Engineer: The binder covers a patch of strands and neighbouring loops on the X-Tfes XVIPCD domain-containing protein from Xanthomonadaceae. It is a 67-residue minibinder.

Target: MTHQQIGGKVEQLDTTNGRAFDATSERITASLLTLAKDNGLTRVDHVLLSDKTKDLPAAQTLFVVQGDPKDPAMLRAHMPTAEAAQRPVQDSFAQLESINQRLAQDRTQEQAVEQQRSQEQHQRGSVPSL

Starting binder: GVNPKKVIRKHKKFLKKIYKLYVKGREEYGMPEELALADAANILSKEMPNLSVKEKKEILHLFFKQQ

Co-folded model of the target and the binder:
């Protein structure tokens, strides 16, 4: 999942809505990259805008989707469109860096737990094939 | 195989919780209908993991129509 991949989806959304890709689109792209990463997505297959509701016009919420939007196994996250459009790109990248550090710490902890389980299992007589 | 009406009777309280979340997504966030339905089916899968996607959607469509 890359900044360029999400930028392409945002540009497609801009085109569908009669807009040029601009500085607001760059802010949205960086915001959605951070959102997707924070929510465990490994790719963004769709960027969707909310439907009109009784109280709110369309496009008040942005959705990112991994997988088919009709598939119950899809992953998704959302944020307010205004927040995504207004957050400075630098702030989104700083948040992304913090998220990446947390994810790296989680993997290190998971590897340590797995090594402990493997050592316990090895003591019970597993024999590696050579 | 699965009888949707029987599942609804057995799991009515849980299905009402799913319906409330579906309506909130649709009405508060404007979540596209297909996405909101898929999300509801995902929640149903936690209680009934052995149902097919088609069966889950049939149960949800039938229950939601009754609400």
């Amino acid at each position: 999942m890359t900044h360029q991949q999400i930028g392409g989806k945002v540009e497609q959304l801009d085109t569908t809505n009669g807009r040029a890709f601009d500085a607001t689109s760059e802010r949205i792209t960086a915001s959605l990259l951070t959102l997707a990463k924070d929510n465990g997505l490994t790719r963004v297959d769709h960027v969707l805008l909310s439907d009109k509701t009784k109280d709110l016009p369309a496009a008040q919420t942005l959705f990112v989707v991994q997988g088919d939007p009709k598939d119950p196994a899809m992953l998704r996250a959302h944020m307010p469109t205004a927040e995504a459009a207004q957050r400075p790109v630098q702030d989104s990248f700083a948040q992304l860096e913090s998220i990446n550090q947390r994810l790296a710490q989680d993997r290190t902890q998971e590897q340590a737990v797995e090594q402990q389980r493997s050592q316990e299992q090895h003591q019970r007589g597993s024999v590696p094939s050579l | 195989g699965v009888n949707p009406k029987k599942v609804i009777r057995k799991h009515k309280k849980f299905l009402k919780k799913i319906y409330k979340l579906y309506v909130k997504g649709r009405e508060e966030y404007g979540m596209p209908e297909e996405l909101a339905l898929a999300d509801a089916a995902n929640i149903l899968s936690k209680e009934m993991p052995n149902l097919s996607v088609k069966e889950k959607k049939e149960i949800l469509h039938l229950f939601f129509k009754q609400q």

How do they fit together?

Analyst: All structures and binding outcomes here are computed, not measured. The binder's Met31, Pro32 and Leu35 rest on the target's Phe63, while its Arg26, Glu34 and Asp39 form salt bridges with the target's Asp51, Lys70 and Arg76, respectively. Each trial mutates the baseline, the best binder so far.

Engineer: What comes of Glu27 to Asp, Glu33 to Ile and Lys57 to His, one in each helix?

Analyst: Predicted binding is weaker. Positions 27 and 33 only graze the target either way. Lys57 hydrogen-bonds to the backbone of the target's Lys70, and histidine loses that bond, perhaps for lack of reach.

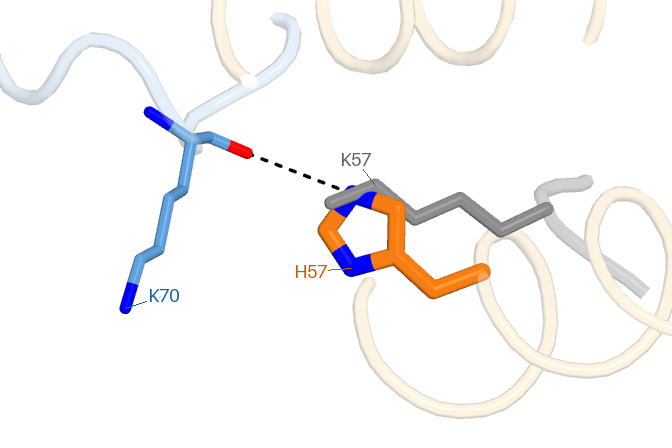
Lys57 to His near the target's Lys70, with old side chains gray, new ones orange and target residues blue. These views use one predicted model apiece and draw its polar contacts as dashes; some don't hold up in repeat predictions, and the text doesn't count them.

Engineer: And Tyr29 to Thr, Leu35 to Ile and Lys57 to Asp?

Analyst: The modelled interface deteriorates. In helix 2, Ile35 trades the target's Val65 and Pro69 for Leu48 and Arg76, while Thr29 remains marginal. Asp57 has no lasting contact, and binder residues 42 and 53 lose their hold on the target's Pro72. The causes can't be separated.

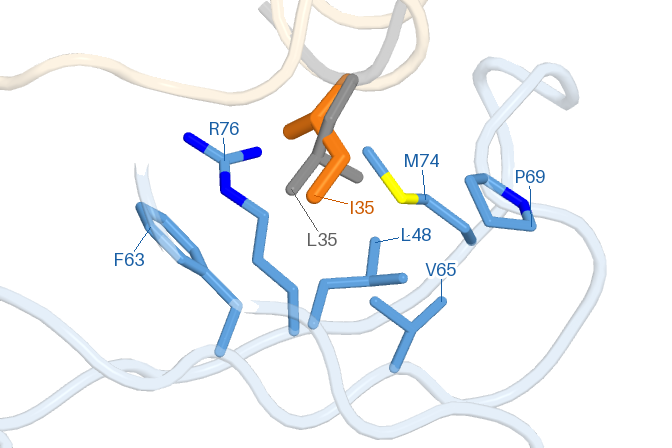
Leu35 to Ile among the target's Leu48, Phe63, Val65, Pro69, Met74 and Arg76.

Engineer: What about Leu35 to Phe alone?

Analyst: It is predicted to destabilize the complex greatly. The ring reaches the target's His46 and Leu48 but gives up Phe63, suggesting that the larger side chain sits differently on the hydrophobic patch in this setting.

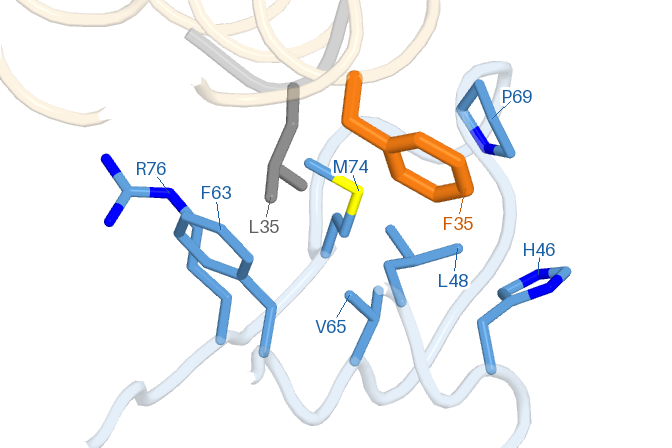
Leu35 to Phe with the target's His46, Leu48, Phe63 and Val65.

Engineer: How do Tyr29 to Lys, Pro32 to Leu and Glu34 to Asp fare?

Analyst: Predicted binding is essentially unchanged, so the baseline stays. Lys29 is peripheral, and loop residue 32 shifts from the target's Phe63 to Leu48. Asp34 keeps the salt bridge to the target's Lys70. Gains and losses nearby may cancel.

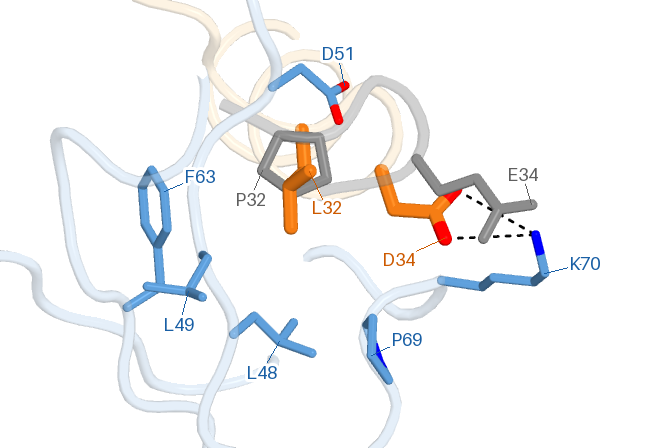
Pro32 to Leu and Glu34 to Asp near the target's Leu48, Phe63 and Lys70.

Engineer: Tyr29 to Gln, Gly30 to Thr and Asp39 to Gln?

Analyst: The modelled interface deteriorates sharply, and no reliable bound arrangement emerges. Gly30, in the loop after helix 1, makes a backbone-to-backbone hydrogen bond with the target's Asp51. Threonine may resist that loop shape, though Gln39 also removes the charge facing the target's Arg76.

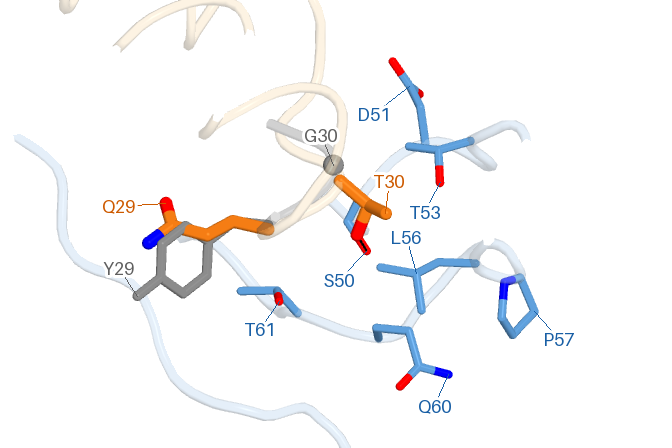
Gly30 to Thr and Tyr29 to Gln near the target's Ser50, Asp51 and Thr53.

Engineer: What happens with Arg26 to Met, Glu28 to Val and Ala38 to Gly?

Analyst: They are predicted to destabilize the complex. Met26, in helix 1, cannot keep the salt bridge to the target's Asp51. Position 38 stops packing on the target's Lys70, and the binder's Lys57 loses its bond there. New backbone hydrogen bonds from Val28 and Gly38 to the target's Thr53 and Arg76 apparently don't compensate.

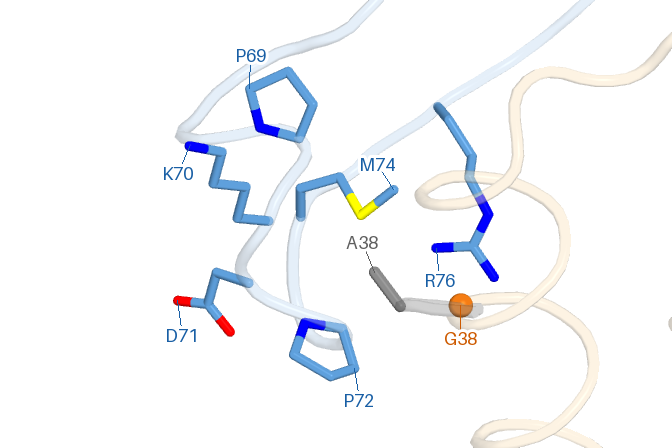
Ala38 to Gly near the target's Lys70 and Arg76.

Engineer: And Glu27 to Lys, Leu37 to Ile and Asp39 to Glu?

Analyst: Predicted binding is much weaker. Position 27 still brushes the target's Thr53, position 37 stays off the interface, and Glu39 preserves the salt bridge to the target's Arg76. The contacts don't explain the drop.

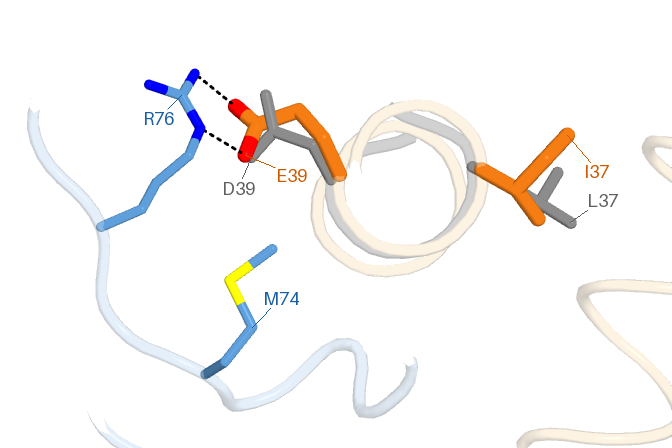
Asp39 to Glu and Leu37 to Ile, with the target's Met74 and Arg76.

Engineer: What of Arg26 to Asn, Met31 to Ile and Glu34 to Lys?

Analyst: The modelled interface deteriorates. Asn26 reduces the salt bridge with the target's Asp51 to a hydrogen bond, and Ile31 scarcely reaches the target's Phe63. Lys34 puts a like charge beside the target's Lys70, ending that salt bridge. Any of these could contribute.

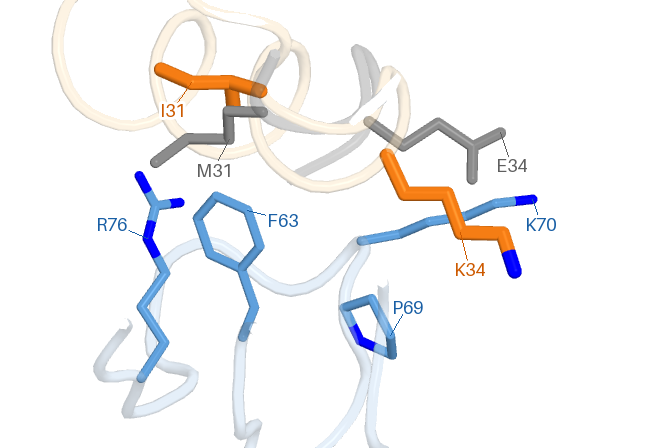
Glu34 to Lys and Met31 to Ile near the target's Phe63, Pro69 and Lys70.

Engineer: How about Lys5 to Arg, Leu35 to Phe and Asp39 to Val?

Analyst: Together they are predicted to stabilize the complex, and they enter the baseline. Phe35 now keeps the target's Phe63, Val65, Pro69 and Met74 while adding Leu48 and Arg76. Val39 exchanges a salt bridge for packing on the target's Met74, Arg76 and Leu130. Arg5 is away from the interface. The broader nonpolar contact seems to outweigh the losses, which include the salt bridge from the binder's Arg26.

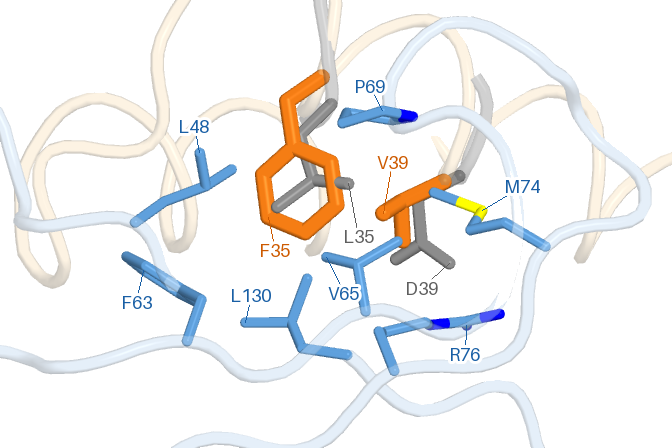
Leu35 to Phe and Asp39 to Val with the target's Phe63, Met74, Arg76 and Leu130.

Engineer: What does reverting Val39 to Asp do?

Analyst: Predicted binding becomes far weaker. The salt bridge to the target's Arg76 returns, but packing on its Met74 and Leu130 goes. This isolates valine's importance alongside Phe35. Plausibly, shielding a carboxylate from water here costs more than the charge pair repays.

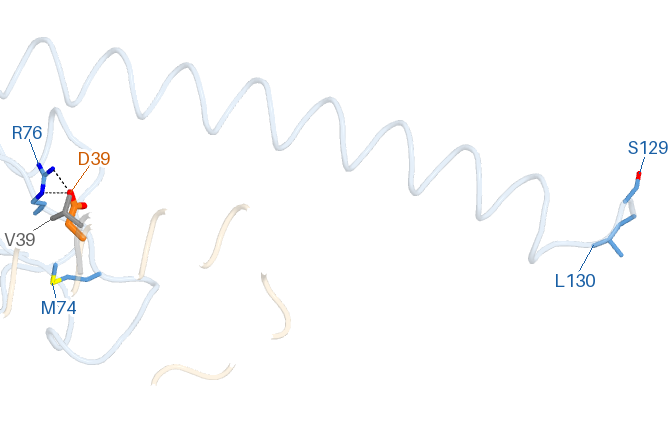
Val39 to Asp beside the target's Met74, Arg76 and Leu130.

Engineer: And Asn42 to Tyr, further along helix 2?

Analyst: The modelled interface improves, and Tyr42 joins the baseline. Asparagine hydrogen-bonds to the target's Arg76 and the backbone of Pro72, whereas tyrosine keeps only the packing on Pro72. Those polar bonds appear dispensable.

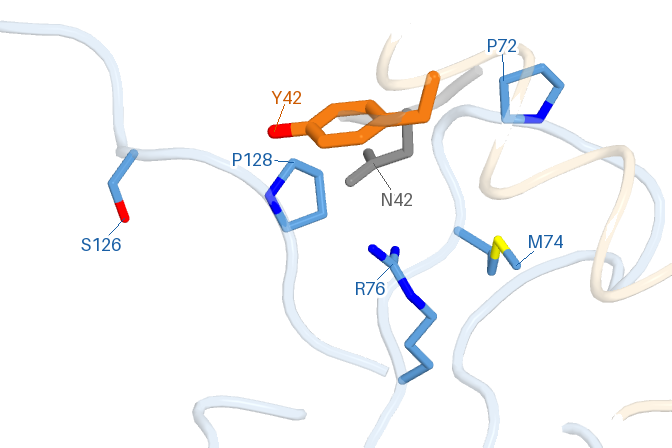
Asn42 to Tyr near the target's Pro72 and Arg76.

Engineer: Lys24 to Met, Glu33 to Gly and Ala38 to Leu?

Analyst: These are predicted to destabilize the complex severely, leaving its geometry uncertain. Lys24 and Glu33 have little or no target contact, but Ala38 lies against the target's Lys70. Leucine may crowd that spot, and Gly33 may loosen helix 2.

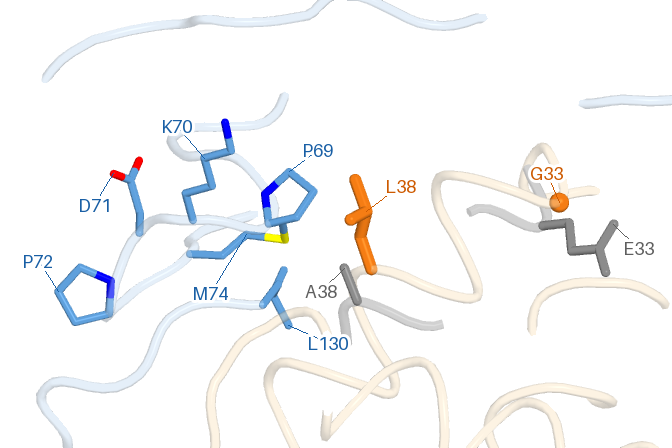
Ala38 to Leu and Glu33 to Gly, with the target's Pro69, Lys70 and Pro72.

Engineer: What about Lys24 to Ser, Glu34 to Arg and Ala38 to Phe?

Analyst: Predicted binding is much weaker, with no dependable placement of the binder. Glu34 and Ala38 both pack on the target's Lys70 in the baseline. Added positive charge and bulk there are likely culprits, though neither is isolated.

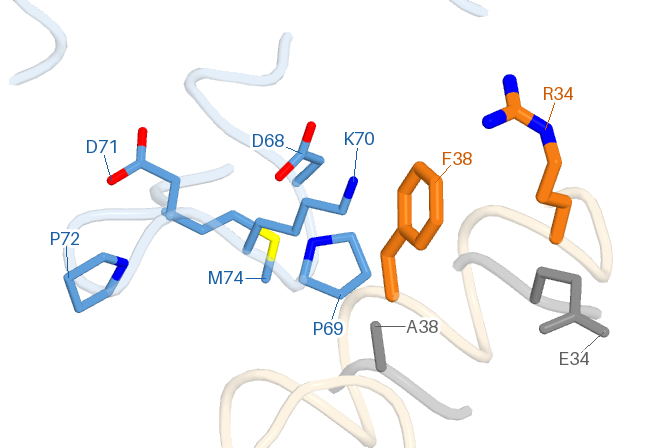
Ala38 to Phe and Glu34 to Arg near the target's Pro69 and Lys70.

Engineer: And Ile43 to Pro?

Analyst: The modelled interface deteriorates. Neither residue holds a contact with the target, so the effect is probably indirect. Proline lacks a backbone amide hydrogen and may distort helix 2.

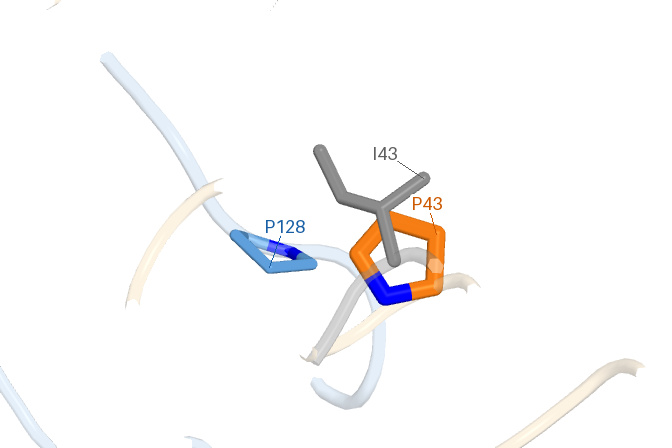
Ile43 to Pro, with the target's Pro128.

Engineer: How do Pro32 to Ala, Tyr42 to Gly and His61 to Arg fare?

Analyst: Predicted binding is stronger, and all are carried forward. Position 32 stays marginal, position 61 in helix 3 stays off the target, and Gly42 only skims the target's Pro72. The binder's Glu27 gains a backbone hydrogen bond to the target's Thr53, perhaps through slight repositioning. No single mutation earns the credit, but a ring at 42 seems unnecessary.

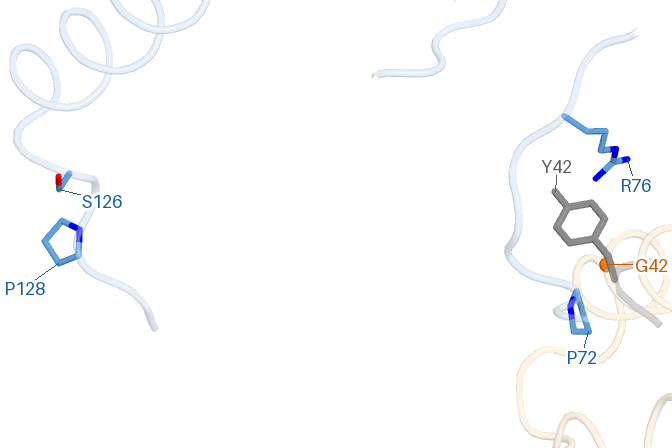
Tyr42 to Gly near the target's Pro72 and Arg76.

Engineer: And Gly30 to Arg, Val39 to Tyr and Gly42 to Val?

Analyst: The modelled interface deteriorates drastically, with no trustworthy binding arrangement. Arg30 may disturb the loop's backbone bond to the target's Asp51. Tyr39 could be too large against the target's Arg76, and Val42 adds bulk near its Pro72.

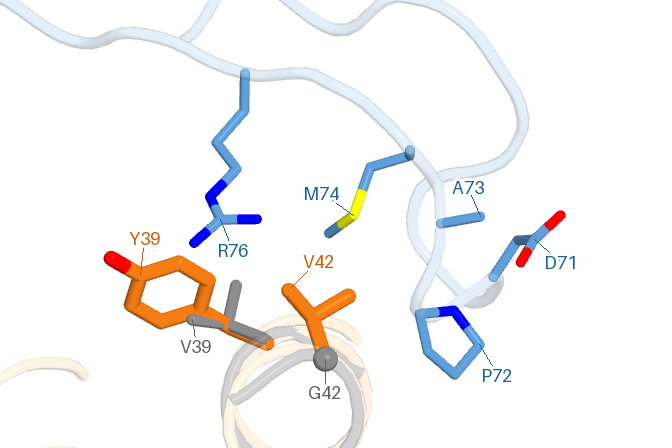
Val39 to Tyr and Gly42 to Val, overlaid on the baseline's pose near the target's Pro72, Met74 and Arg76.

Engineer: Which design comes out best overall?

Analyst: The one carrying Arg5, Ala32, Phe35, Val39, Gly42 and Arg61. Its predicted binding is far stronger than the start's, and its modelled interface is confident.

Final binder: GVNPRKVIRKHKKFLKKIYKLYVKGREEYGMAEEFALAVAAGILSKEMPNLSVKEKKEILRLFFKQQ

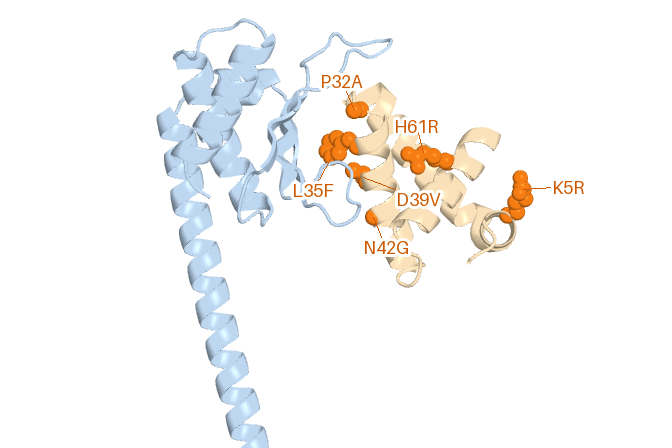
The final complex, with the target pale blue, the binder pale orange and side chains that differ from the start as orange spheres.

Engineer: What does this target want from a binder?

Analyst: The predictions favor a nonpolar centre. Phe35 covers the target's Leu48, Phe63, Val65, Pro69 and Met74, Met31 adds packing on Phe63, and compact Val39 lies against Arg76. Phe35 is favored with Val39, but not with Asp39.

Around that centre, the favored binder keeps Gly30 for its backbone bond to the target's Asp51. It sets acidic Glu34, small Ala38 and long Lys57 against the target's Lys70, and Ala41 and Val53 against its Pro72. Position 42 can take tyrosine or glycine.

The predictions argue against proline at 43. More tentatively, since these mutations come in groups, they disfavor replacing Gly30, positive charge at 34, bulk at 38 or 39, and shortening Lys57.